# Editing a minibinder against a SnoaL-like protein

The target is a SnoaL-like domain-containing protein, possibly shown here as a single domain: MTTRTSDARAVLERYLDALTEGRLDAIADSFTEDATWCLHGDLPLSGIRWGREDIMSFLVGAGSLYEPGTQQFDFGTLIAEGDTAVLEWRVRGIASATGLPYDNEYCGIFEIVDGRISAVREYLDSLHASEVLFTPERV

Its site combines helices, strands and loops, offering hydrophobic side chains alongside backbone groups available for hydrogen bonding.

The starting binder has 65 residues: PGMQFPDKSIKEFAMSELKKAIARAKPEKAELGRLSLAEAERQSKLLPGREFYPLVVGFIKALKA

The two are predicted to dock like this:
Amino acid sequence: MTTRTSDARAVLERYLDALTEGRLDAIADSFTEDATWCLHGDLPLSGIRWGREDIMSFLVGAGSLYEPGTQQFDFGTLIAEGDTAVLEWRVRGIASATGLPYDNEYCGIFEIVDGRISAVREYLDSLHASEVLFTPERV
Amino acid sequence: PGMQFPDKSIKEFAMSELKKAIARAKPEKAELGRLSLAEAERQSKLLPGREFYPLVVGFIKALKA
């Protein structure tokens, strides 16, 4: 029996289960120590997080963008080939900054090394995010 | 981006990660480990989890340096 070191679909599915259950230790363990997470675009939170700890700070900190208890995730298409997985998902919630409904569709590319996520490239509708999540005080 | 986690869960995770870093730290970092833990326990009572976790990450990085 050959053990695969990078089963991208399985790695992604375990990560998504950990997210759904809110298990912070399992979420953190899904990443390599030197992993990167890039949110593309020109939003306040756009840019690269370098390393597992900074990724966890990003994931934990961004939750404050939504009114408590209003966030909903729906996972969609998952395609995996080799050491790469692509996931589409939808995030809905009530934005803290504007009080408006946020409803956005995301696409992320996940690279896998040694059974863990080593890089994430995340894309979304930046205009919607800018106007709803990140338009402070003016609305 | 971002996940909503209970404040208590964030703080428990942060403290668990700090304790792991202290246990793995080189012997010459032992005093830094004790000081970091004491400060983390104090700040845990003062900060919300989303501010507390980055503070603790700073301690962890110093222990690994």
């Amino acid at each position: 029996m050959t053990t695969r070191t990078s089963d991208a679909r399985a790695v992604l599915e375990r990560y998504l289960d950990a997210l759904t259950e809110g298990r912070l230790d399992a979420i953190a363990d899904s990443f390599t120590e030197d992993a990167t997470w890039c949110l593309h675009g020109d939003l306040p939170l756009s840019g690269i997080r370098w390393g597992r700890e900074d990724i966890m700070s990003f994931l934990v900190g961004a939750g404050s963008l939504y009114e408590p208890g209003t966030q909903q995730f729906d996972f969609g298409t998952l395609i995996a080939e080799g050491d790469t997985a692509v996931l589409e998902w939808r995030v809905r919630g009530i934005a803290s900054a504007t009080g408006l409904p946020y409803d956005n569709e995301y696409c992320g590319i996940f690279e896998i090394v040694d059974g863990r996520i080593s890089a994430v490239r995340e894309y979304l509708d930046s205009l919607h995010a800018s106007e709803v999540l990140f338009t402070p005080e003016r609305v | 981006p971002g996940m909503q986690f209970p404040d208590k869960s964030i703080k428990e995770f942060a403290m668990s990660e700090l304790k792991k870093a202290i246990a793995r730290a080189k012997p010459e970092k032992a005093e830094l480990g004790r000081l970091s833990l004491a400060e983390a326990e104090r700040q845990s009572k003062l900060l919300p989890g989303r501010e507390f976790y980055p503070l603790v990450v700073g301690f962890i990085k110093a222990l690994k340096a």

The binder's N-terminal loop reaches target L19, Q71 and F73, while its first and third helices meet the target around L24 and V60. All structures and binding outcomes here are predictions from a modelled interface, not measurements. Each mutant is compared with the parent, the best design so far, and edits always refer to the binder.

## 1. P54F

P54F is predicted to stabilize the complex. In the third helix, proline only grazes target S57, whereas phenylalanine rests against S57 and G61. The ring plausibly covers surface left open by glycine's lack of a side chain, and removing proline may also suit the helix. The edit is kept.

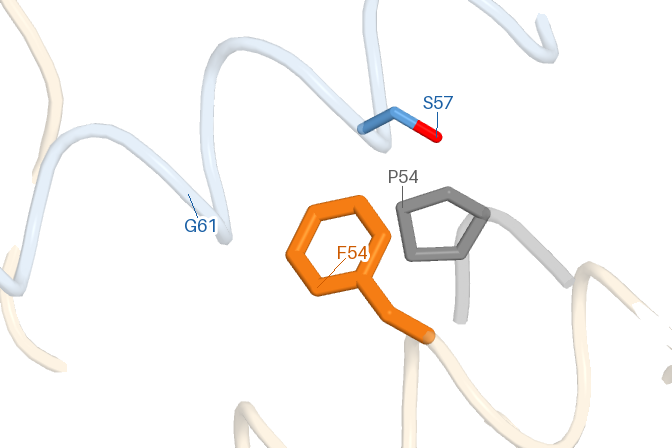
P54F beside target S57 and G61, with the old side chain gray, the new one orange and target residues blue. Here and below, any dashes link polar atoms that lie close in one sampled model; the text goes by what most predictions agree on, which may be fewer bonds.

## 2. M3R + R50I

With M3R + R50I, computed binding goes down sharply, and no reliable pose emerges. In the parent, M3 touches target L19 and F73, and R50 lies against target V60, G61 and S64. A charge probably suits the hydrophobic surroundings of position 3 poorly, but either edit could be responsible.

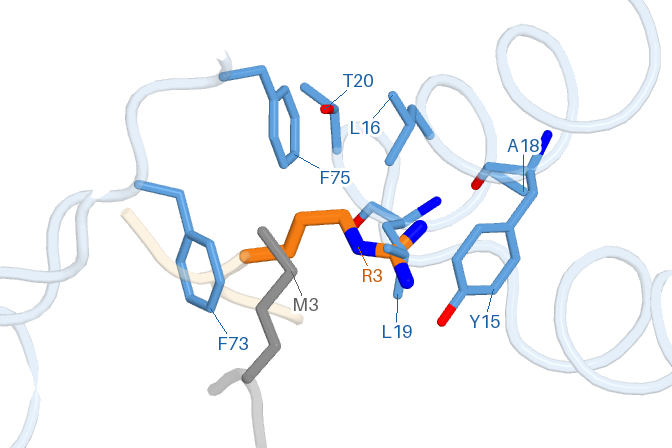
M3R laid onto the parent's pose, near target L19, F73 and F75.

## 3. F5N + F13V

F5N + F13V is expected to reduce affinity greatly. The parent's loop residue F5 contacts target L19, G22, L24, I27 and V60, while F13, in the first helix, covers target L24, D25, A28 and M56. Without both rings the binder cannot be placed confidently, perhaps because too much nonpolar surface is lost.

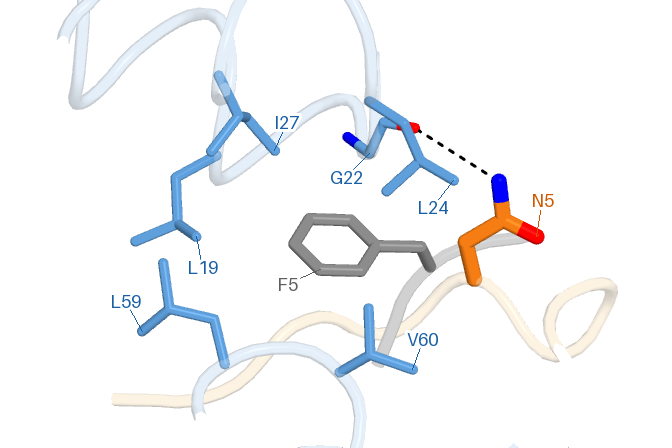
F5N among target L19, L24, I27 and V60.

## 4. P1M + M3V

The modelled interface improves with P1M + M3V. Methionine trades proline's packing against target Y106 and L133 for L39, L65 and F134, and its backbone adds hydrogen bonds to target Y106 and E122. Valine retains target L19 and F73 and gains a backbone hydrogen bond with L59. The loop seems better seated, though the credit cannot be divided. Both edits carry forward.

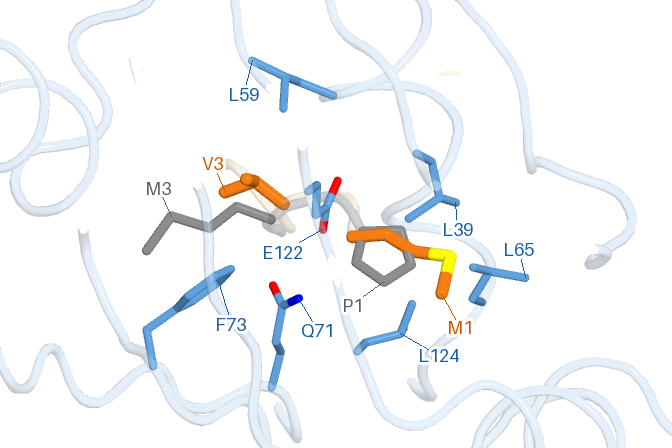
P1M + M3V with target L39, L59, L65, F73 and E122.

## 5. Q4D + S9A

Q4D + S9A is expected to enhance affinity. Aspartate keeps the loop's hydrogen bonds to target G69 and Q71 but loses those to G63, Y66 and E67. Binder position 9 only brushes target G22 and L24, before and after. The contacts do not explain the gain. Both edits join the parent.

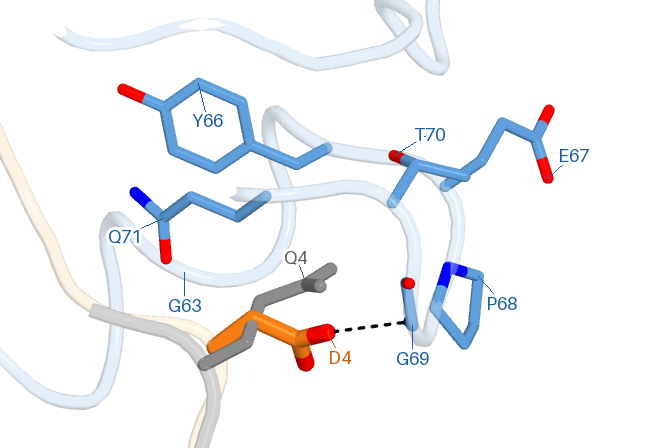
Q4D beside target G63, Y66, G69 and Q71.

## 6. F13N

F13N is predicted to destabilize the complex severely, leaving no dependable pose. This single edit isolates position 13: small, polar asparagine presumably cannot replace the ring's broad contact with target L24, D25, A28 and M56.

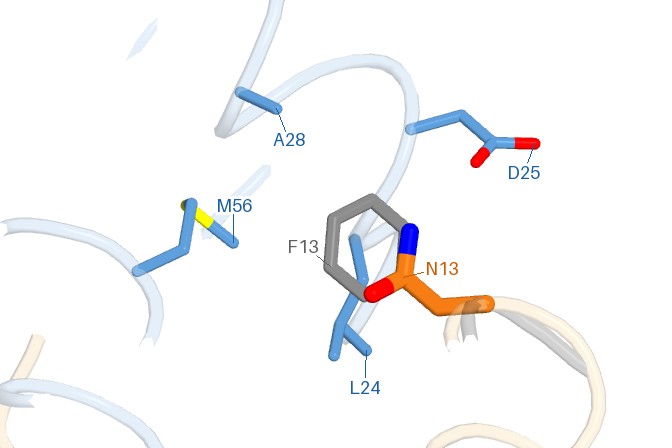
F13N laid onto the parent's pose, against target L24, D25, A28 and M56.

## 7. M1W + I10T

Computed binding falls steeply with M1W + I10T, and the binder's placement becomes uncertain. Tryptophan may be too bulky where methionine fits among target L39, L65 and F134. In the first helix, threonine offers target V60 a less hydrophobic partner than isoleucine. Their effects cannot be separated.

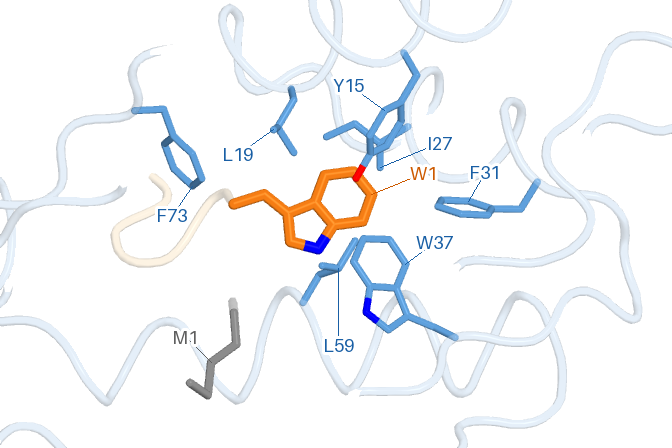
M1W laid onto the parent's pose, near target Y15, F31, W37 and L59.

## 8. F5I + F13M

Under F5I + F13M, the modelled interface deteriorates greatly, with no trustworthy pose. Both replacements are hydrophobic, so greasiness alone appears insufficient around target L24. The size or flat shape of at least one ring probably matters.

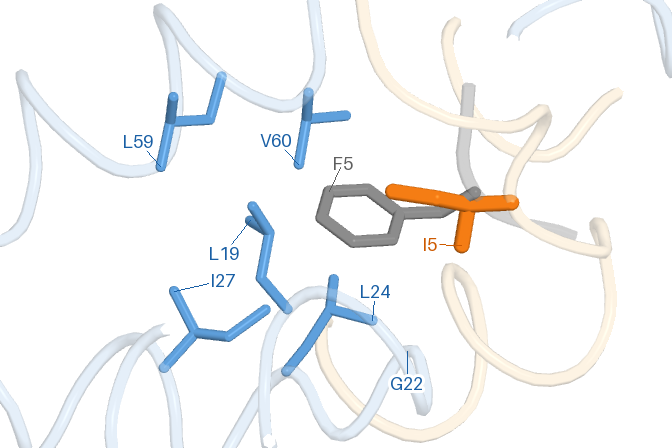
F5I laid onto the parent's pose, among target G22, L24, I27 and V60.

## 9. V57Y

V57Y is expected to reduce affinity. Valine, in the third helix, hardly reaches target S57, while tyrosine contacts target E53, D54 and S57 and hydrogen-bonds to D54. These added contacts do not explain the loss, though shielding acidic groups from water could carry a cost.

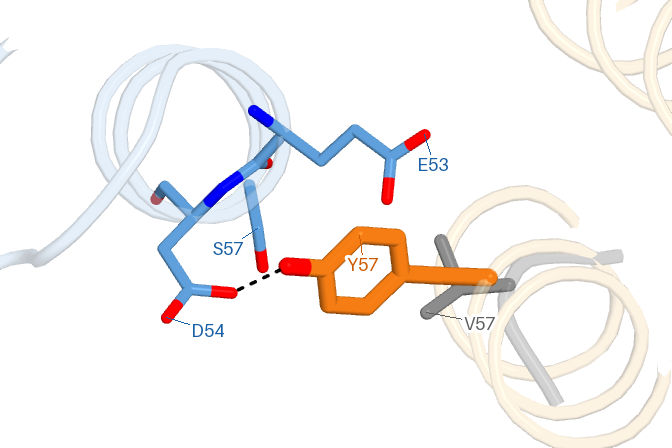
V57Y beside target E53, D54 and S57.

## 10. M1A + V3L

M1A + V3L is predicted to destabilize the complex. Alanine touches target W89 but gives up L39, L65 and F134, along with hydrogen bonds to Y66 and Y106. Leucine still meets target L19 and F73 but loses the backbone bond with L59. Either change could loosen the loop.

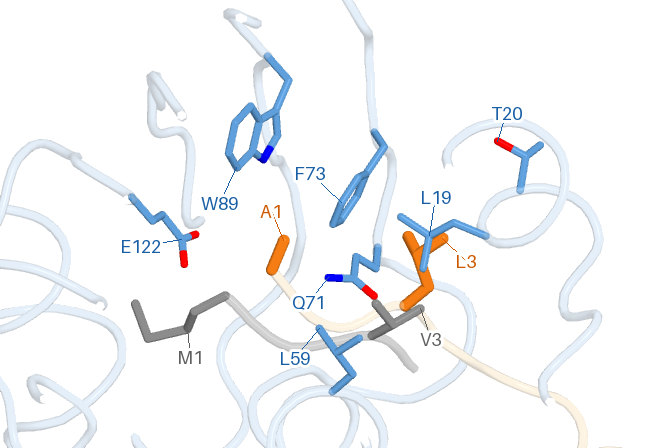
M1A + V3L with target L19, L59, F73, W89 and E122.

## 11. F5V + Y53N

F5V + Y53N sends computed binding far down. Valine keeps target G22 and L24 but no longer reaches I27 or V60. In the third helix, asparagine still hydrogen-bonds to target S57 but lacks tyrosine's packing against S57 and V60. Both edits withdraw contact from target V60, a possible shared cost.

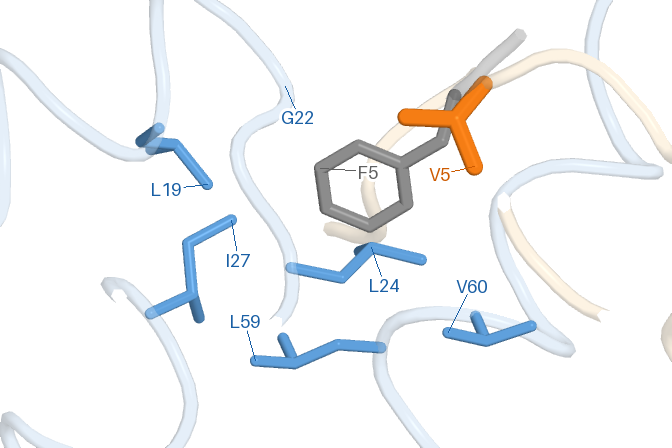
F5V near target G22, L24, I27 and V60.

## 12. F5T + K64L

A large drop in affinity is expected for F5T + K64L, whose pose is unresolved. Threonine removes the loop's aromatic ring, and leucine cannot form lysine's salt bridge with target E53. The result fits an important role for binder F5 without isolating it.

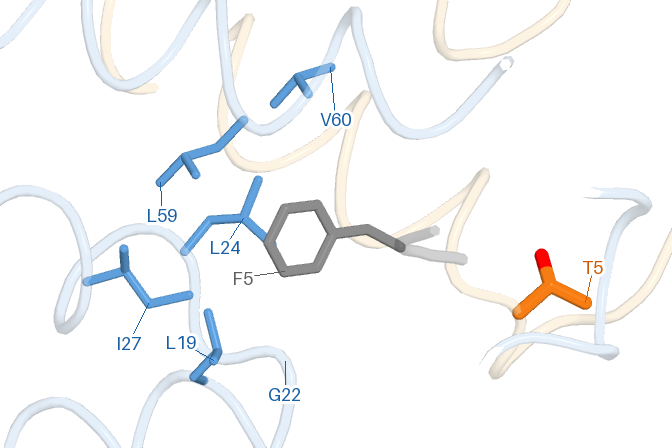
F5T laid onto the parent's pose, near target L24, I27 and V60.

## 13. F54E

The modelled interface deteriorates with F54E. Glutamate makes no lasting contact where phenylalanine covers target S57 and G61, and binder Y53 loses its hydrogen bonds to target S57. As with proline at this position, the missing ring may leave its neighbour less well supported.

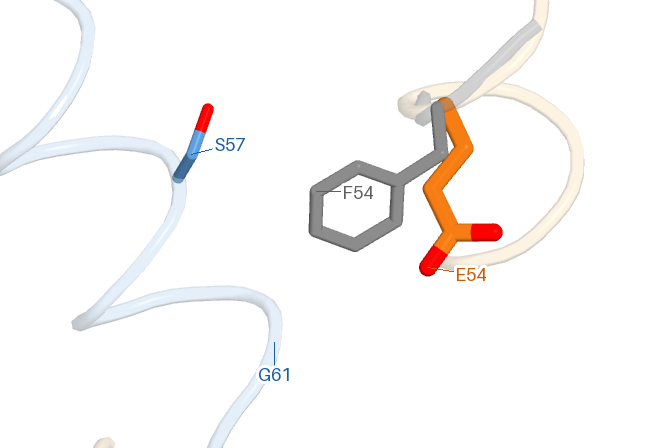
F54E beside target S57 and G61.

## 14. Y53V + I60K

Y53V + I60K is predicted to destabilize the complex greatly. Lysine gives a previously unengaged position a salt bridge with target E53. Valine, however, loses tyrosine's hold on target S57 and V60, and binder F54 also loses its contacts. The charge pair seems unable to offset the lost packing.

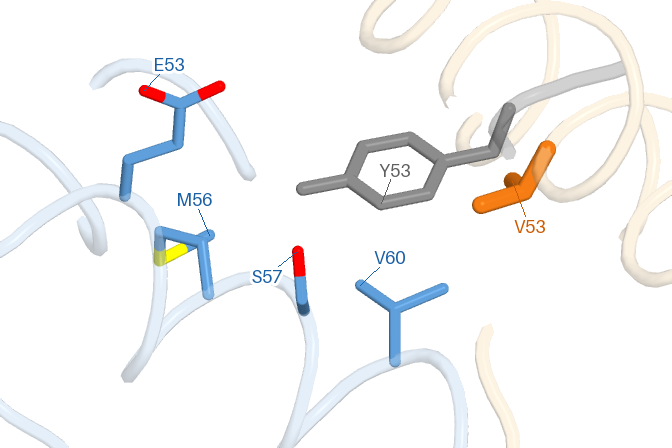
Y53V with target E53, M56, S57 and V60.

## 15. G2I

Computed binding goes down with G2I. Isoleucine exchanges glycine's backbone hydrogen bond to target Q71 for contact with L19, F73 and F75. Meanwhile, binder M1 loses target L39, L65 and its bond to Y66, suggesting that a side chain here disturbs the loop's tip.

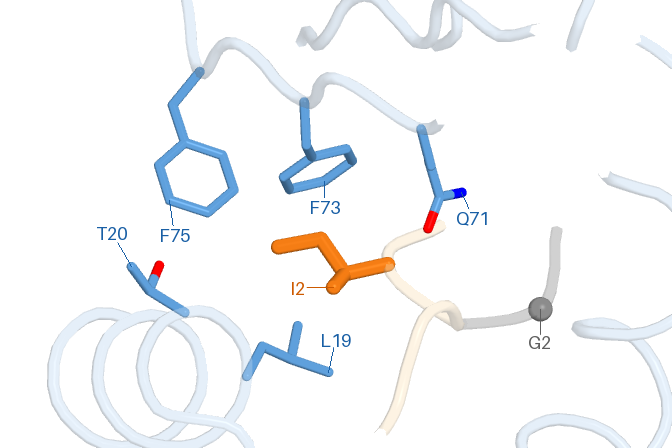
G2I near target L19, Q71, F73 and F75, with the parent laid onto the new pose.

## 16. F13E

F13E is expected to reduce affinity sharply. Glutamate retains target L24 and D25 but loses A28 and M56, and binder Y53 stops hydrogen-bonding to target S57. As with asparagine, lost hydrophobic coverage is a likely cause, perhaps compounded by repulsion from target D25.

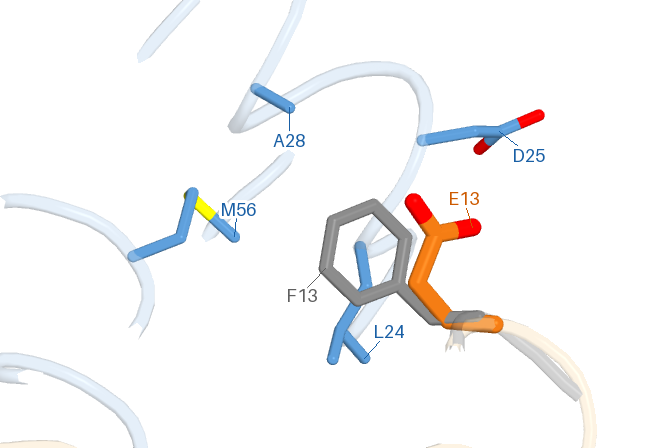
F13E against target L24, D25, A28 and M56.

## 17. I10E + Y53F

With I10E + Y53F, the modelled interface deteriorates severely and the pose shifts. Glutamate leaves target V60 to hydrogen-bond with S64, while phenylalanine moves from target S57 and V60 to S64 and L65. Binder F13 also slides from its usual patch. The new charge, the missing hydroxyl or both may be responsible.

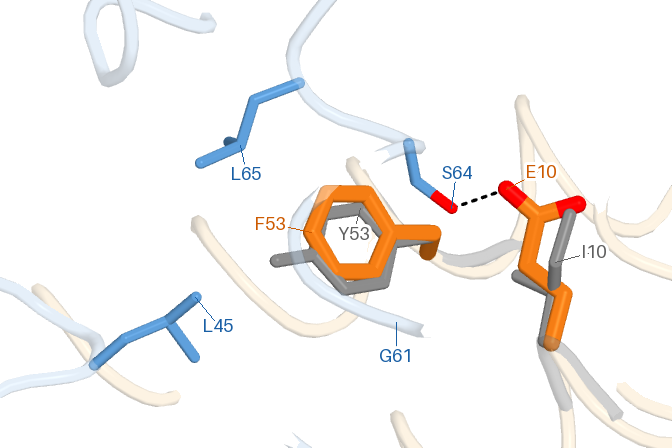
I10E + Y53F near target L45, G61, S64 and L65, with the parent laid onto the new pose.

## 18. D4T + I10L

D4T + I10L leaves computed binding essentially unchanged. Threonine loses the hydrogen bond to target G69 but adds one to Q71 and touches G63 and Y66. Leucine preserves the hydrophobic contact with target V60. The exchanges appear to balance, and the parent stays.

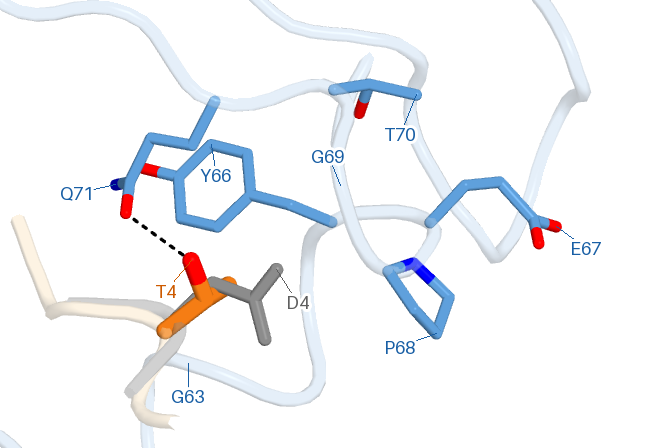
D4T beside target G63, Y66, G69 and Q71.

## What this target wants

The best design carries P1M + M3V + Q4D + S9A + P54F and is predicted to bind far better than the start, with a confidently modelled interface.

Final sequence: MGVDFPDKAIKEFAMSELKKAIARAKPEKAELGRLSLAEAERQSKLLPGREFYFLVVGFIKALKA

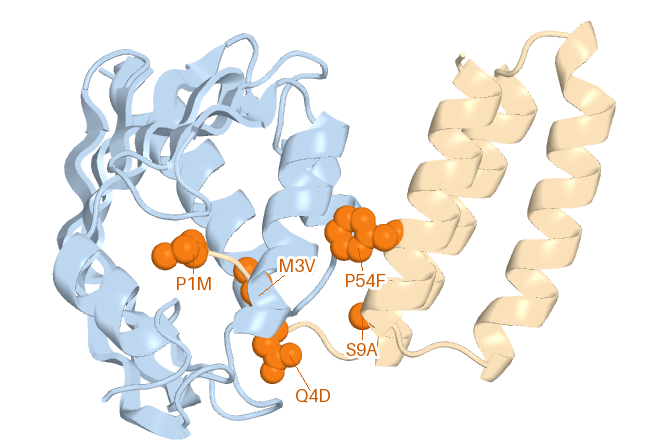
The final complex, with the target pale blue, the binder pale orange and side chains that differ from the start as orange spheres.

The predictions favor a closely fitted N-terminal loop held by backbone hydrogen bonds: methionine at binder position 1, glycine at 2, compact valine at 3 and a short polar residue, aspartate or threonine, at 4.

They also favor phenylalanines at binder positions 5 and 13 around target L24, although only 13 is tested alone, and isoleucine or leucine at 10 against target V60. On the third helix, binder Y53 and F54 supply aromatic packing across target S57, V60 and G61, with Y53 adding hydrogen bonds. Binder R50 and K64 make further contacts whose individual value is untested.

The predictions argue against shrinking the aromatic residues, putting charge on hydrophobic patches, or adding bulk at binder positions 2 and 57, where new contacts come with weaker computed binding.